# Pairing a minibinder with a strand of a DUF985 protein

A protein strand presents two chemical problems at once: its backbone offers hydrogen bonds in a fixed geometry, while its side chains mix oily, aromatic and charged groups. Our target, a DUF985 domain-containing protein from Alphaproteobacteria, presents such a strand beside a proline-bearing loop.

Target sequence: MTTAQEIVEKLDLAPHPEGGYYRRTYRHEDGVSGRAFASSIYYLIEQKSFALWHRVDADELWFWHAGAPAVIETGADTKADETHTMSMDLAAGHKPQLVIHGNTWQRIRSTGDWTLFSSVVSPEFTFETLDLHIEGRPADT

Starting minibinder, 88 residues: MKLATVIVRFPDGDIVELTGLVPNIAKAIFAALAEVRKMMIKKGLLPKDETWQAWVFMDGGDEASINFYGENHPENEVLIDIKAKDVN

In silico complex, binder last:
């Protein structure tokens, strides 16, 4: 049984600020105003990873590759307006691809030990365009 | 491991610096929020039982800027800047 740590090692992944592990695999060499037309990453999440609401100012395409089904919540604010389950279980209504348009808040979790994705962002992902939102109750801090 | 430097700017003009070793910037963010919440409670900027909000703006993967406030007291917003750099 493949473990998350084996995937991290074999794909040379590093921790991501929003949670999980990633590595950039592609950056288009052309762009507009110094921002490339597109970039892509591997992204690995574990069930025990924390999930943060985040958004970027660009369209993001998620591609499910392996592991457990994953749940992606999306909304105009940090509240789930829509919920999407991603896997290859087409009979269950799951889909292996999801498009999230720019400035849409999203939160991702695995329903099992781990889920492996690719993500393509156009125009390219930069950490400068990443927003996170965290909410805490008194007992949580 | 990374060395995190946290600069906290209170609405009264006080500035506090915190430092610590963390495995990544996400851990630095959560640790900073916990410590700043305690300081805000002591300063009367955040009721102990109030839900709080943090809006985190990343810069380069090793830096973050945070707006932190009690849900019902946005006028008491605290600004937090974090830098985390690799150490041997």
């Amino acid at each position: 049984m493949t473990t998350a740590q084996e995937i991290v090692e074999k794909l040379d992944l590093a921790p991501h600020p929003e949670g999980g592990y990633y590595r950039r695999t592609y950056r288009h060499e052309d762009g507009v105003s110094g921002r490339a037309f597109a970039s892509s990453i591997y992204y690995l999440i574990e069930q025990k990873s924390f999930a943060l609401w985040h958004r970027v100012d660009a369209d993001e395409l998620w591609f499910w590759h392996a592991g457990a089904p994953a749940v992606i919540e999306t909304g105009a604010d940090t509240k789930a307006d829509e919920t999407h389950t991603m896997s290859m279980d087409l009979a269950a209504g799951h889909k292996p691809q999801l498009v999230i348009h720019g400035n849409t808040w999203q939160r991702i979790r695995s329903t099992g030990d781990w889920t492996l994705f690719s993500s393509v962002v156009s125009p390219e992902f930069t950490f400068e365009t990443l927003d996170l939102h965290i909410e805490g109750r008194p007992a949580d801090t | 491991m990374k060395l995190a430097t946290v600069i906290v700017r209170f609405p009264d003009g006080d500035i506090v610096e915190l430092t610590g070793l963390v495995p990544n910037i996400a851990k630095a963010i959560f640790a900073a929020l916990a410590e700043v919440r305690k300081m805000m409670i002591k300063k009367g900027l955040l009721p102990k039982d109030e839900t709080w909000q943090a809006w985190v703006f990343m810069d380069g993967g090793d830096e973050a800027s945070i707006n932190f406030y009690g849900e019902n007291h946005p006028e008491n917003e605290v600004l937090i800047d974090i830098k985390a750099k690799d150490v041997n």

The binder's third strand pairs with target Leu132, Ile134 and Gly136, and its first helix lies against target Pro17 and Leu52. Each design is compared with the parent sequence, meaning the best one so far. All structures and effects here come from computation, and none has been measured in a laboratory.

## R37H/W55Q

Binder Arg37, in the first helix, hydrogen-bonds to target Thr141, while Trp55, on the pairing strand, rests against target Trp105 and His133. Can histidine and glutamine stand in?

The pair is predicted to be harmful and is dropped. No reliable binding geometry emerges. Lost aromatic packing is a plausible cause, though neither swap is tested alone.

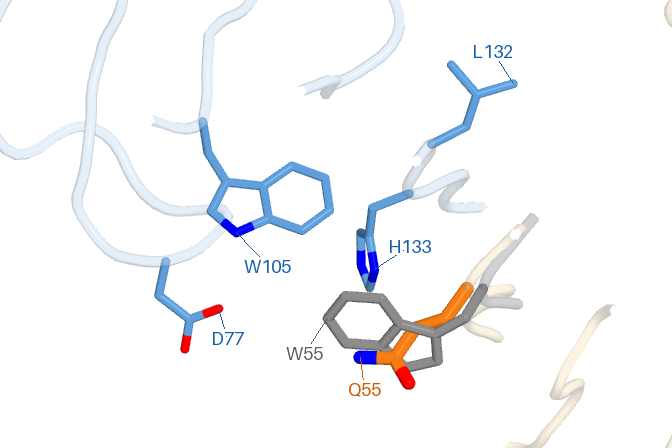
W55Q near target Trp105 and His133, with the old side chain gray, the new one orange and target residues blue. These views use one predicted model apiece and draw its polar contacts as dashes; the text goes by what most predictions agree on, which may be fewer bonds.

## D49S/W55S

Binder loop residue Asp49 only grazes target Pro138. What happens if both it and Trp55, the partner of target Trp105 and His133, become serine?

The prediction is harmful, and the parent sequence stays. The binder cannot be placed with confidence. Since Asp49 contributes little contact, suspicion falls on the missing indole ring.

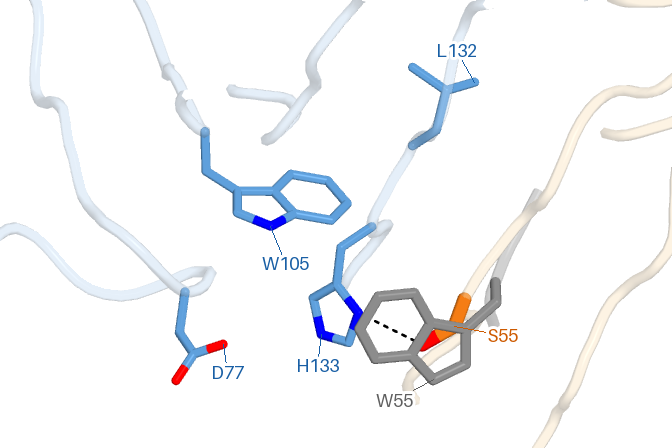
W55S beside target Trp105 and His133.

## Q53K/V56Q/G60L

Along the binder strand, Gln53 hydrogen-bonds to target His133, Val56 pairs with target Leu132 and touches Ile134, and Gly60 brushes target Phe127. How do lysine, glutamine and leucine fare?

Together they are predicted to be harmful and are set aside. The complex is uncertain, so we can only suggest that a polar amide sits poorly between the target's leucine and isoleucine.

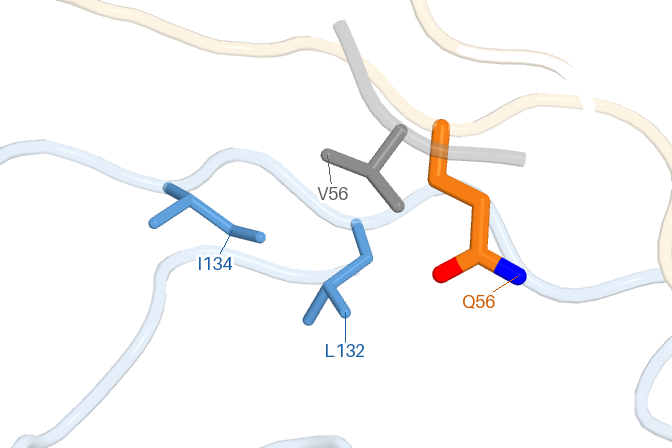
V56Q beside target Leu132 and Ile134.

## F57K

Phe57, on the binder strand, lies against target Asp131. What does lysine do there?

This swap is predicted to be helpful and enters the parent sequence. Lys57 forms a salt bridge with target Asp131, probably a better match for a carboxylate than a nonpolar ring. Elsewhere, binder Trp55 gains target Thr78, while packing against target Phe50 and Thr141 disappears.

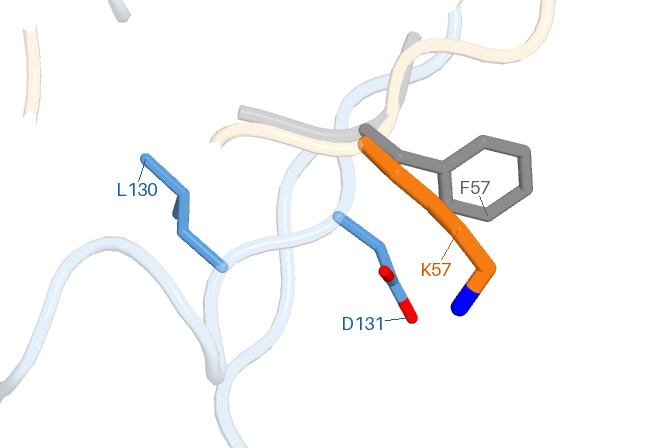
F57K beside target Leu130 and Asp131.

## K57R/M58R

Binder Lys57 pairs with target Asp131. Its neighbor Met58 nestles among target Pro17, Phe127, Leu130 and Leu132, with a backbone hydrogen bond to Leu130. Can both become arginine?

The design is predicted to be very harmful and is discarded, with no trustworthy complex to inspect. Position 57 keeps its charge, so the likelier trouble is a guanidinium group in methionine's nonpolar surroundings.

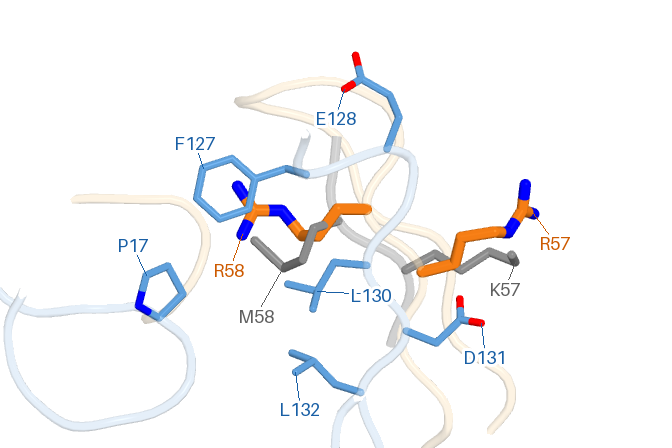
K57R/M58R near target Pro17, Phe127, Leu130, Asp131 and Leu132.

## A54T/M58Q/D59E

On the binder strand, Ala54 shares a backbone hydrogen bond with target Ile134, Met58 fills the patch around target Leu130, and Asp59 sits near the like-charged target Glu128. What follows from threonine, glutamine and glutamate?

Severe harm is predicted, leaving the parent sequence unchanged. The binding mode is unresolved. Glutamine has roughly methionine's length but may be too polar for that patch, although the other swaps could contribute.

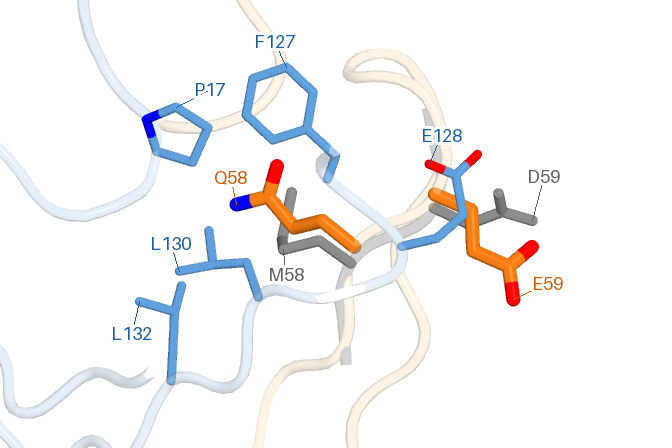
M58Q/D59E near target Pro17, Phe127, Glu128 and Leu130.

## F30M/W55L

Binder helix residue Phe30 contacts target Leu52 and Ile134, and binder Trp55 contacts target Thr78, Trp105 and His133. Will nonpolar side chains without rings serve?

These swaps are predicted to be strongly harmful and are not kept. No dependable arrangement is found. Oiliness alone may not replace a broad, flat surface at one or both positions.

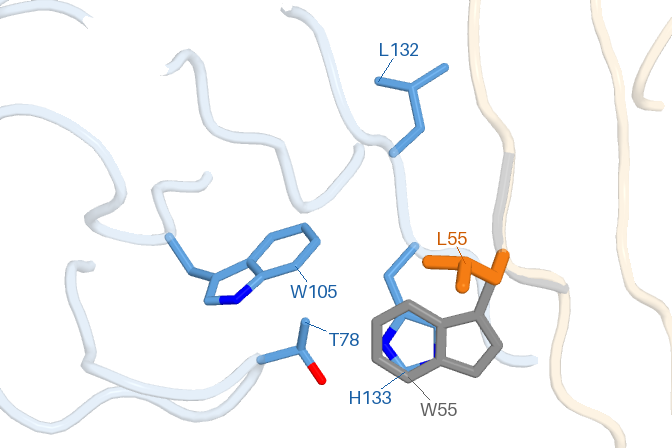
W55L beside target Thr78, Trp105 and His133.

## W52Y/W55E

Binder Trp52 lies along target Ile134, Glu135 and Gly136, pairing with the Gly136 backbone, while Trp55 meets target Thr78, Trp105 and His133. What if they become tyrosine and glutamate?

The combination comes out as harmful in the prediction and is dropped. Its geometry is unreliable, but it shares the loss of Trp55 with other unfavorable designs, which suggests that this ring matters.

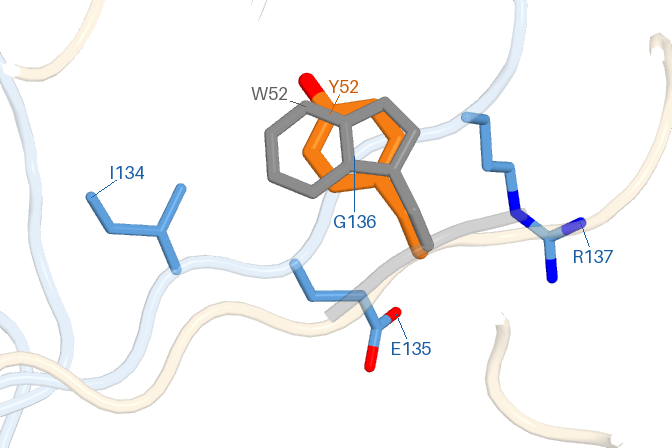
W52Y beside target Ile134, Glu135 and Gly136.

## Q53F

Binder Gln53 touches and hydrogen-bonds to target His133. How does phenylalanine compare?

The swap is predicted to be harmless but brings no clear gain, so glutamine stays. The ring rests on target His133 and Glu135, and binder Glu71 no longer sits close to that target glutamate. These changes may roughly repay the lost hydrogen bond.

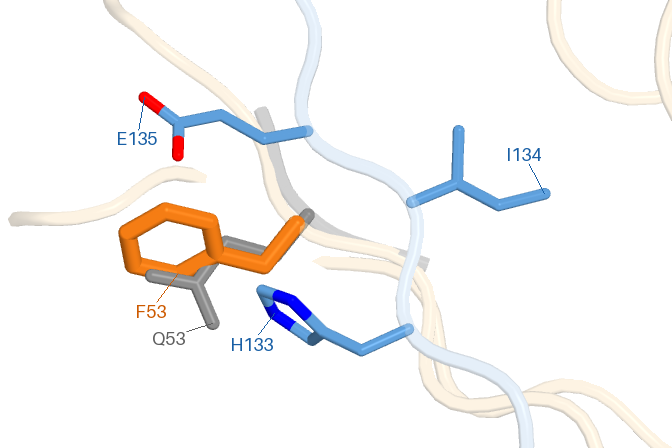
Q53F beside target His133 and Glu135.

## A26F

Ala26, in the binder's first helix, touches target Pro17. What does a much larger side chain do here?

Phenylalanine is predicted to be helpful and is carried forward. It keeps target Pro17 and reaches Glu18, Phe127 and Leu132, while binder Met58 loses its contact with the proline. The ring probably fills space that alanine leaves empty.

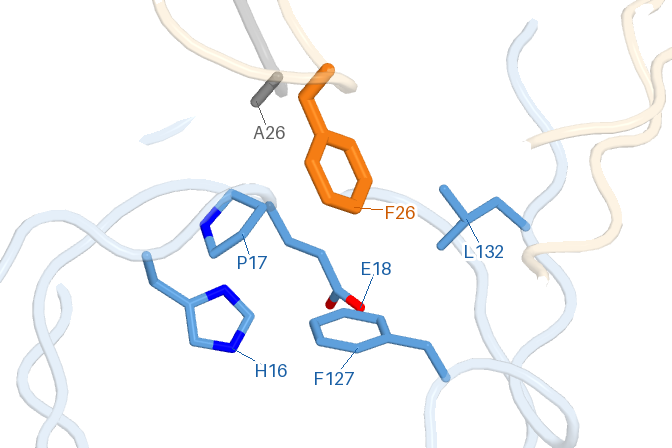
A26F among target Pro17, Glu18, Phe127 and Leu132.

## W52T/G61E

Binder Trp52 covers target Ile134 through Gly136, and Gly61, in the loop beyond the binder strand, scarcely reaches target Phe127. What comes of threonine and glutamate?

The prediction is helpful, and both swaps join the parent sequence. Thr52 keeps the backbone pairing with target Gly136 and adds a side-chain hydrogen bond to that backbone, while Glu61 lies against target Phe127. Binder Asn24 now meets target Pro17, binder Leu33 meets target Ile134, and binder Arg37 bonds to the Gly136 backbone. A closer overall fit seems likely, but neither swap can claim it alone.

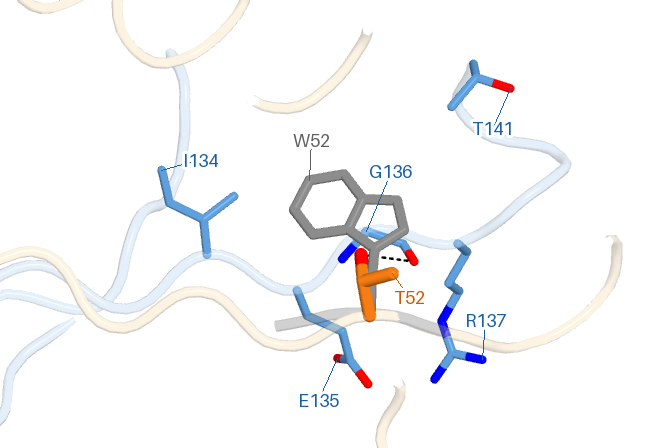
W52T beside target Ile134, Glu135 and Gly136.

## F26I/L33K/E61K

Binder Phe26 spans target Pro17, Glu18, Phe127 and Leu132. Further along the helix, Leu33 touches target Ile134, and binder Glu61 touches target Phe127. How do isoleucine and two lysines perform?

They are predicted to be very harmful and are rejected. Ile26 loses target Phe127 and Leu132, both lysines retain their predecessors' partners, and binder Thr51 gains target Arg137. Shorter reach at 26 and a charge beside the target isoleucine are both plausible costs.

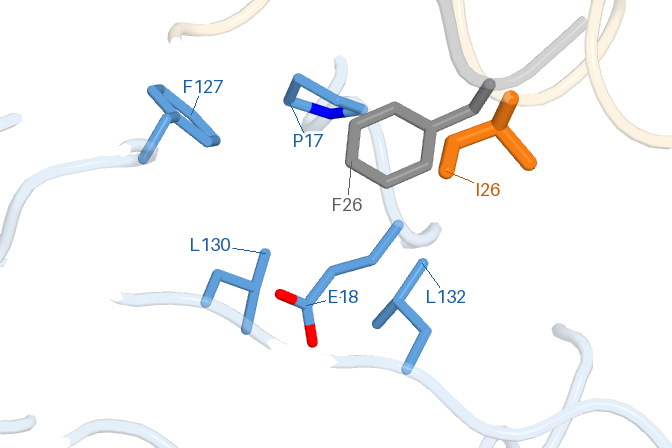
F26I near target Pro17, Glu18, Phe127 and Leu132.

## Q53R/V56L

Binder Gln53 hydrogen-bonds to target His133, and Val56 meets target Leu132 through both backbone and side chain. What happens when each grows longer?

The predicted effect is strongly harmful, so the parent sequence stands. Locally, contacts increase: Arg53 bonds to target Thr78 and His133, and Leu56 adds target Ile134. However, binder Met58 loses its packing and backbone bond with target Leu130, and binder Asn24 leaves target Pro17. Extra bulk may pry part of the strand pairing apart.

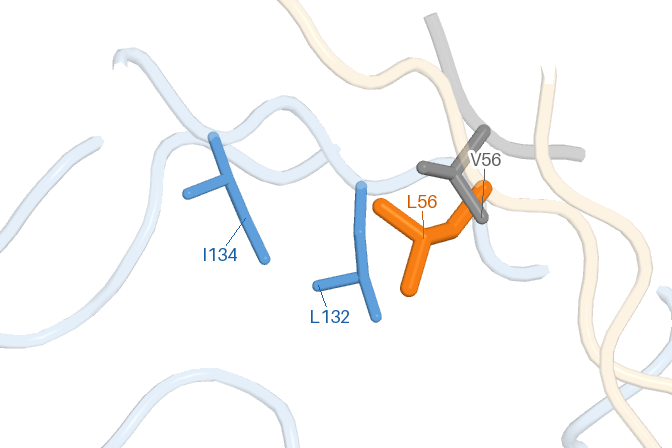
V56L beside target Leu132 and Ile134.

## Q53R

What if binder Gln53, the hydrogen-bond partner of target His133, becomes arginine while Val56 stays?

Alone, the swap is predicted to be harmless, ranking about level, and is not adopted. Arg53 lies against target His133 without the hydrogen bond. This points to V56L, alone or in combination with the arginine, as the source of the preceding loss.

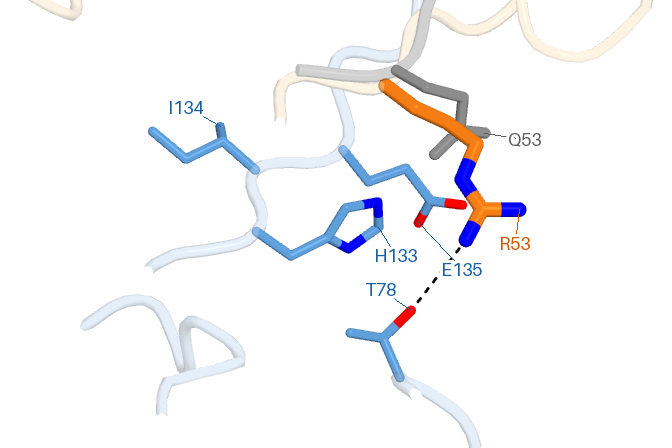
Q53R near target Thr78 and His133.

## F26H/D59R/E61F

Binder Phe26 contacts target Pro17, Glu18, Phe127 and Leu132, Asp59 skims target Phe127 and Glu128, and Glu61 leans on target Phe127. Where do histidine, arginine and phenylalanine take the design?

The trio is predicted to be helpful and gives the new parent sequence. His26 hydrogen-bonds to the backbone of target Pro17 and packs against that proline and target Leu52. Phe61 touches target Tyr22 and Phe127, whereas Arg59 hardly reaches target Glu128. Binder Ile25 and Met58 regain the proline as Asn24 loses it. A ring that also hydrogen-bonds may suit position 26, though its share of the gain is not isolated.

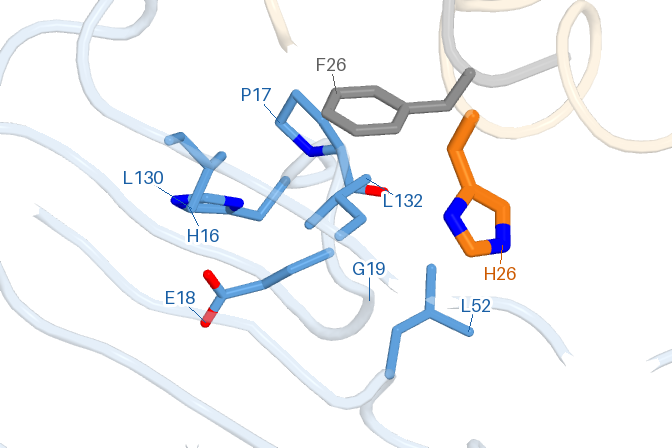
F26H near target Pro17, Glu18 and Leu52.

## R37F

Binder helix residue Arg37 bonds to the backbone of target Gly136 and rests on Pro138. Can phenylalanine take its place?

This swap is predicted to be very harmful, and arginine stays. The ring keeps target Pro138 but cannot supply the hydrogen bond, and distant binder Met58 loses its backbone bond to target Leu130. Those losses apparently outweigh new contacts from binder Leu33, Thr51 and Lys57.

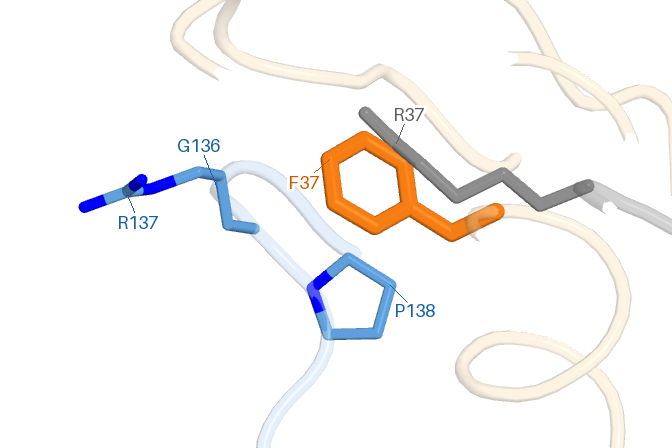
R37F beside target Gly136 and Pro138.

## T51I

Thr51, in the loop before the binder strand, touches target Glu135. Does isoleucine change matters?

The prediction is harmless, with no real advantage, so threonine remains. Ile51 keeps target Glu135 and adds Arg137, but a nonpolar contact with these charged residues may be worth little.

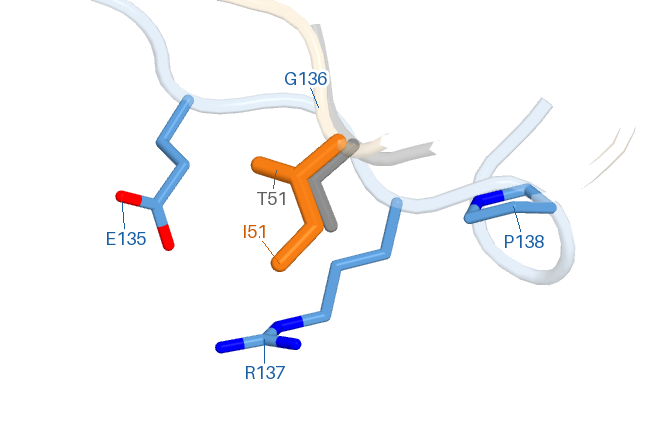
T51I beside target Glu135 and Arg137.

## L33R/E50F

Binder Leu33 sits against target Ile134, while loop residue Glu50 makes only glancing contact with target Gly136 and Pro138. What do arginine and phenylalanine bring?

A large harmful effect is predicted, and neither swap is kept. The binder's placement becomes uncertain. As with lysine at 33, a charge beside the target isoleucine may be costly, but both designs carry other swaps.

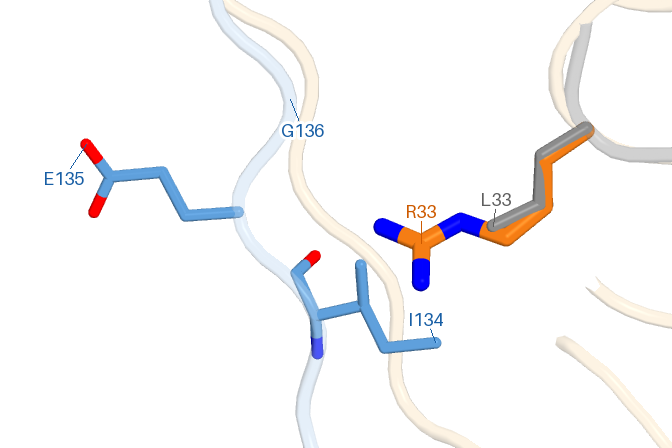
L33R, laid onto the parent sequence's pose, near target Ile134, Glu135 and Gly136.

## F61E

Binder Phe61 contacts target Tyr22 and Phe127. What happens on returning to glutamate?

The swap is predicted to be helpful and is kept. Glu61 still lies against target Phe127 and now hydrogen-bonds to Tyr22. Its methylene groups probably provide enough packing while its carboxylate satisfies the tyrosine hydroxyl. A residue that arrives within a helpful group of swaps can thus still be improved upon.

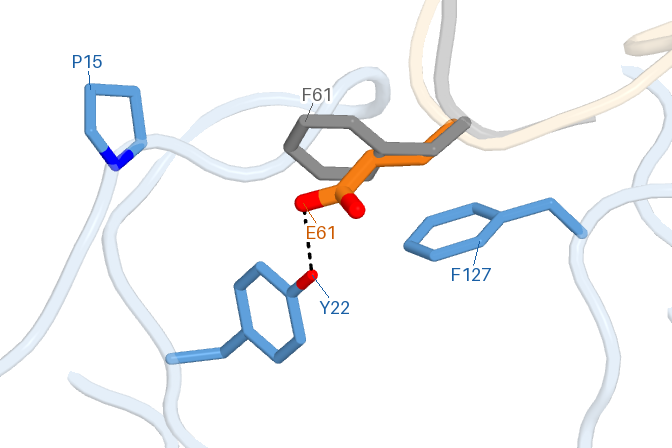
F61E near target Pro15, Tyr22 and Phe127.

## A26H/W52T/F57K/D59R/G61E

This last design is the best of the series, with a confidently predicted interface that ranks far above the start.

Final sequence: MKLATVIVRFPDGDIVELTGLVPNIHKAIFAALAEVRKMMIKKGLLPKDETTQAWVKMRGEDEASINFYGENHPENEVLIDIKAKDVN

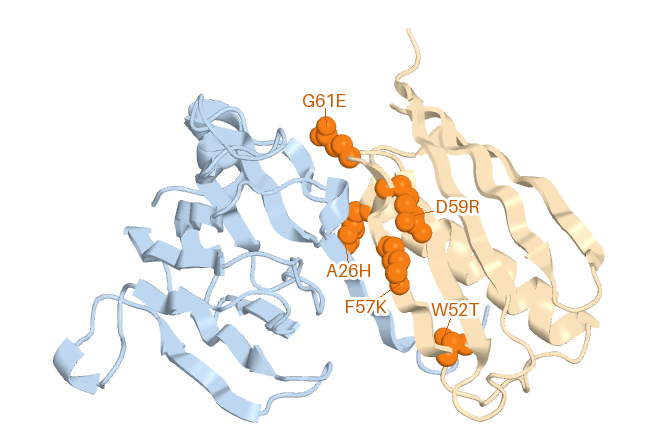
The final complex, with the target pale blue, the binder pale orange and side chains that differ from the start as orange spheres.

## What this target wants from a binder

The predictions favor backbone pairing from binder positions 52, 54, 56 and 58 to target Gly136, Ile134, Leu132 and Leu130. Along that strand, they favor a hydrogen-bonding threonine at 52, tryptophan at 55 against target Trp105 and His133, compact valine at 56 and nonpolar methionine at 58. Lysine is preferred to phenylalanine at 57, although its salt bridge to target Asp131 is not evident in the final model.

On the binder helix, the favored set is His26 at target Pro17, nonpolar Phe30 and Leu33 over target Ile134, and Arg37 near target Pro138. In the binder loop, Glu61 suits target Tyr22 and Phe127. Binder positions 51 and 53 tolerate the single swaps tried.

The predictions disfavor phenylalanine at 37 and, on the evidence of combined swaps, replacing Trp55, enlarging Val56, making position 58 polar or putting a positive charge at 33. They also caution against added local contacts that come at the expense of backbone pairing elsewhere.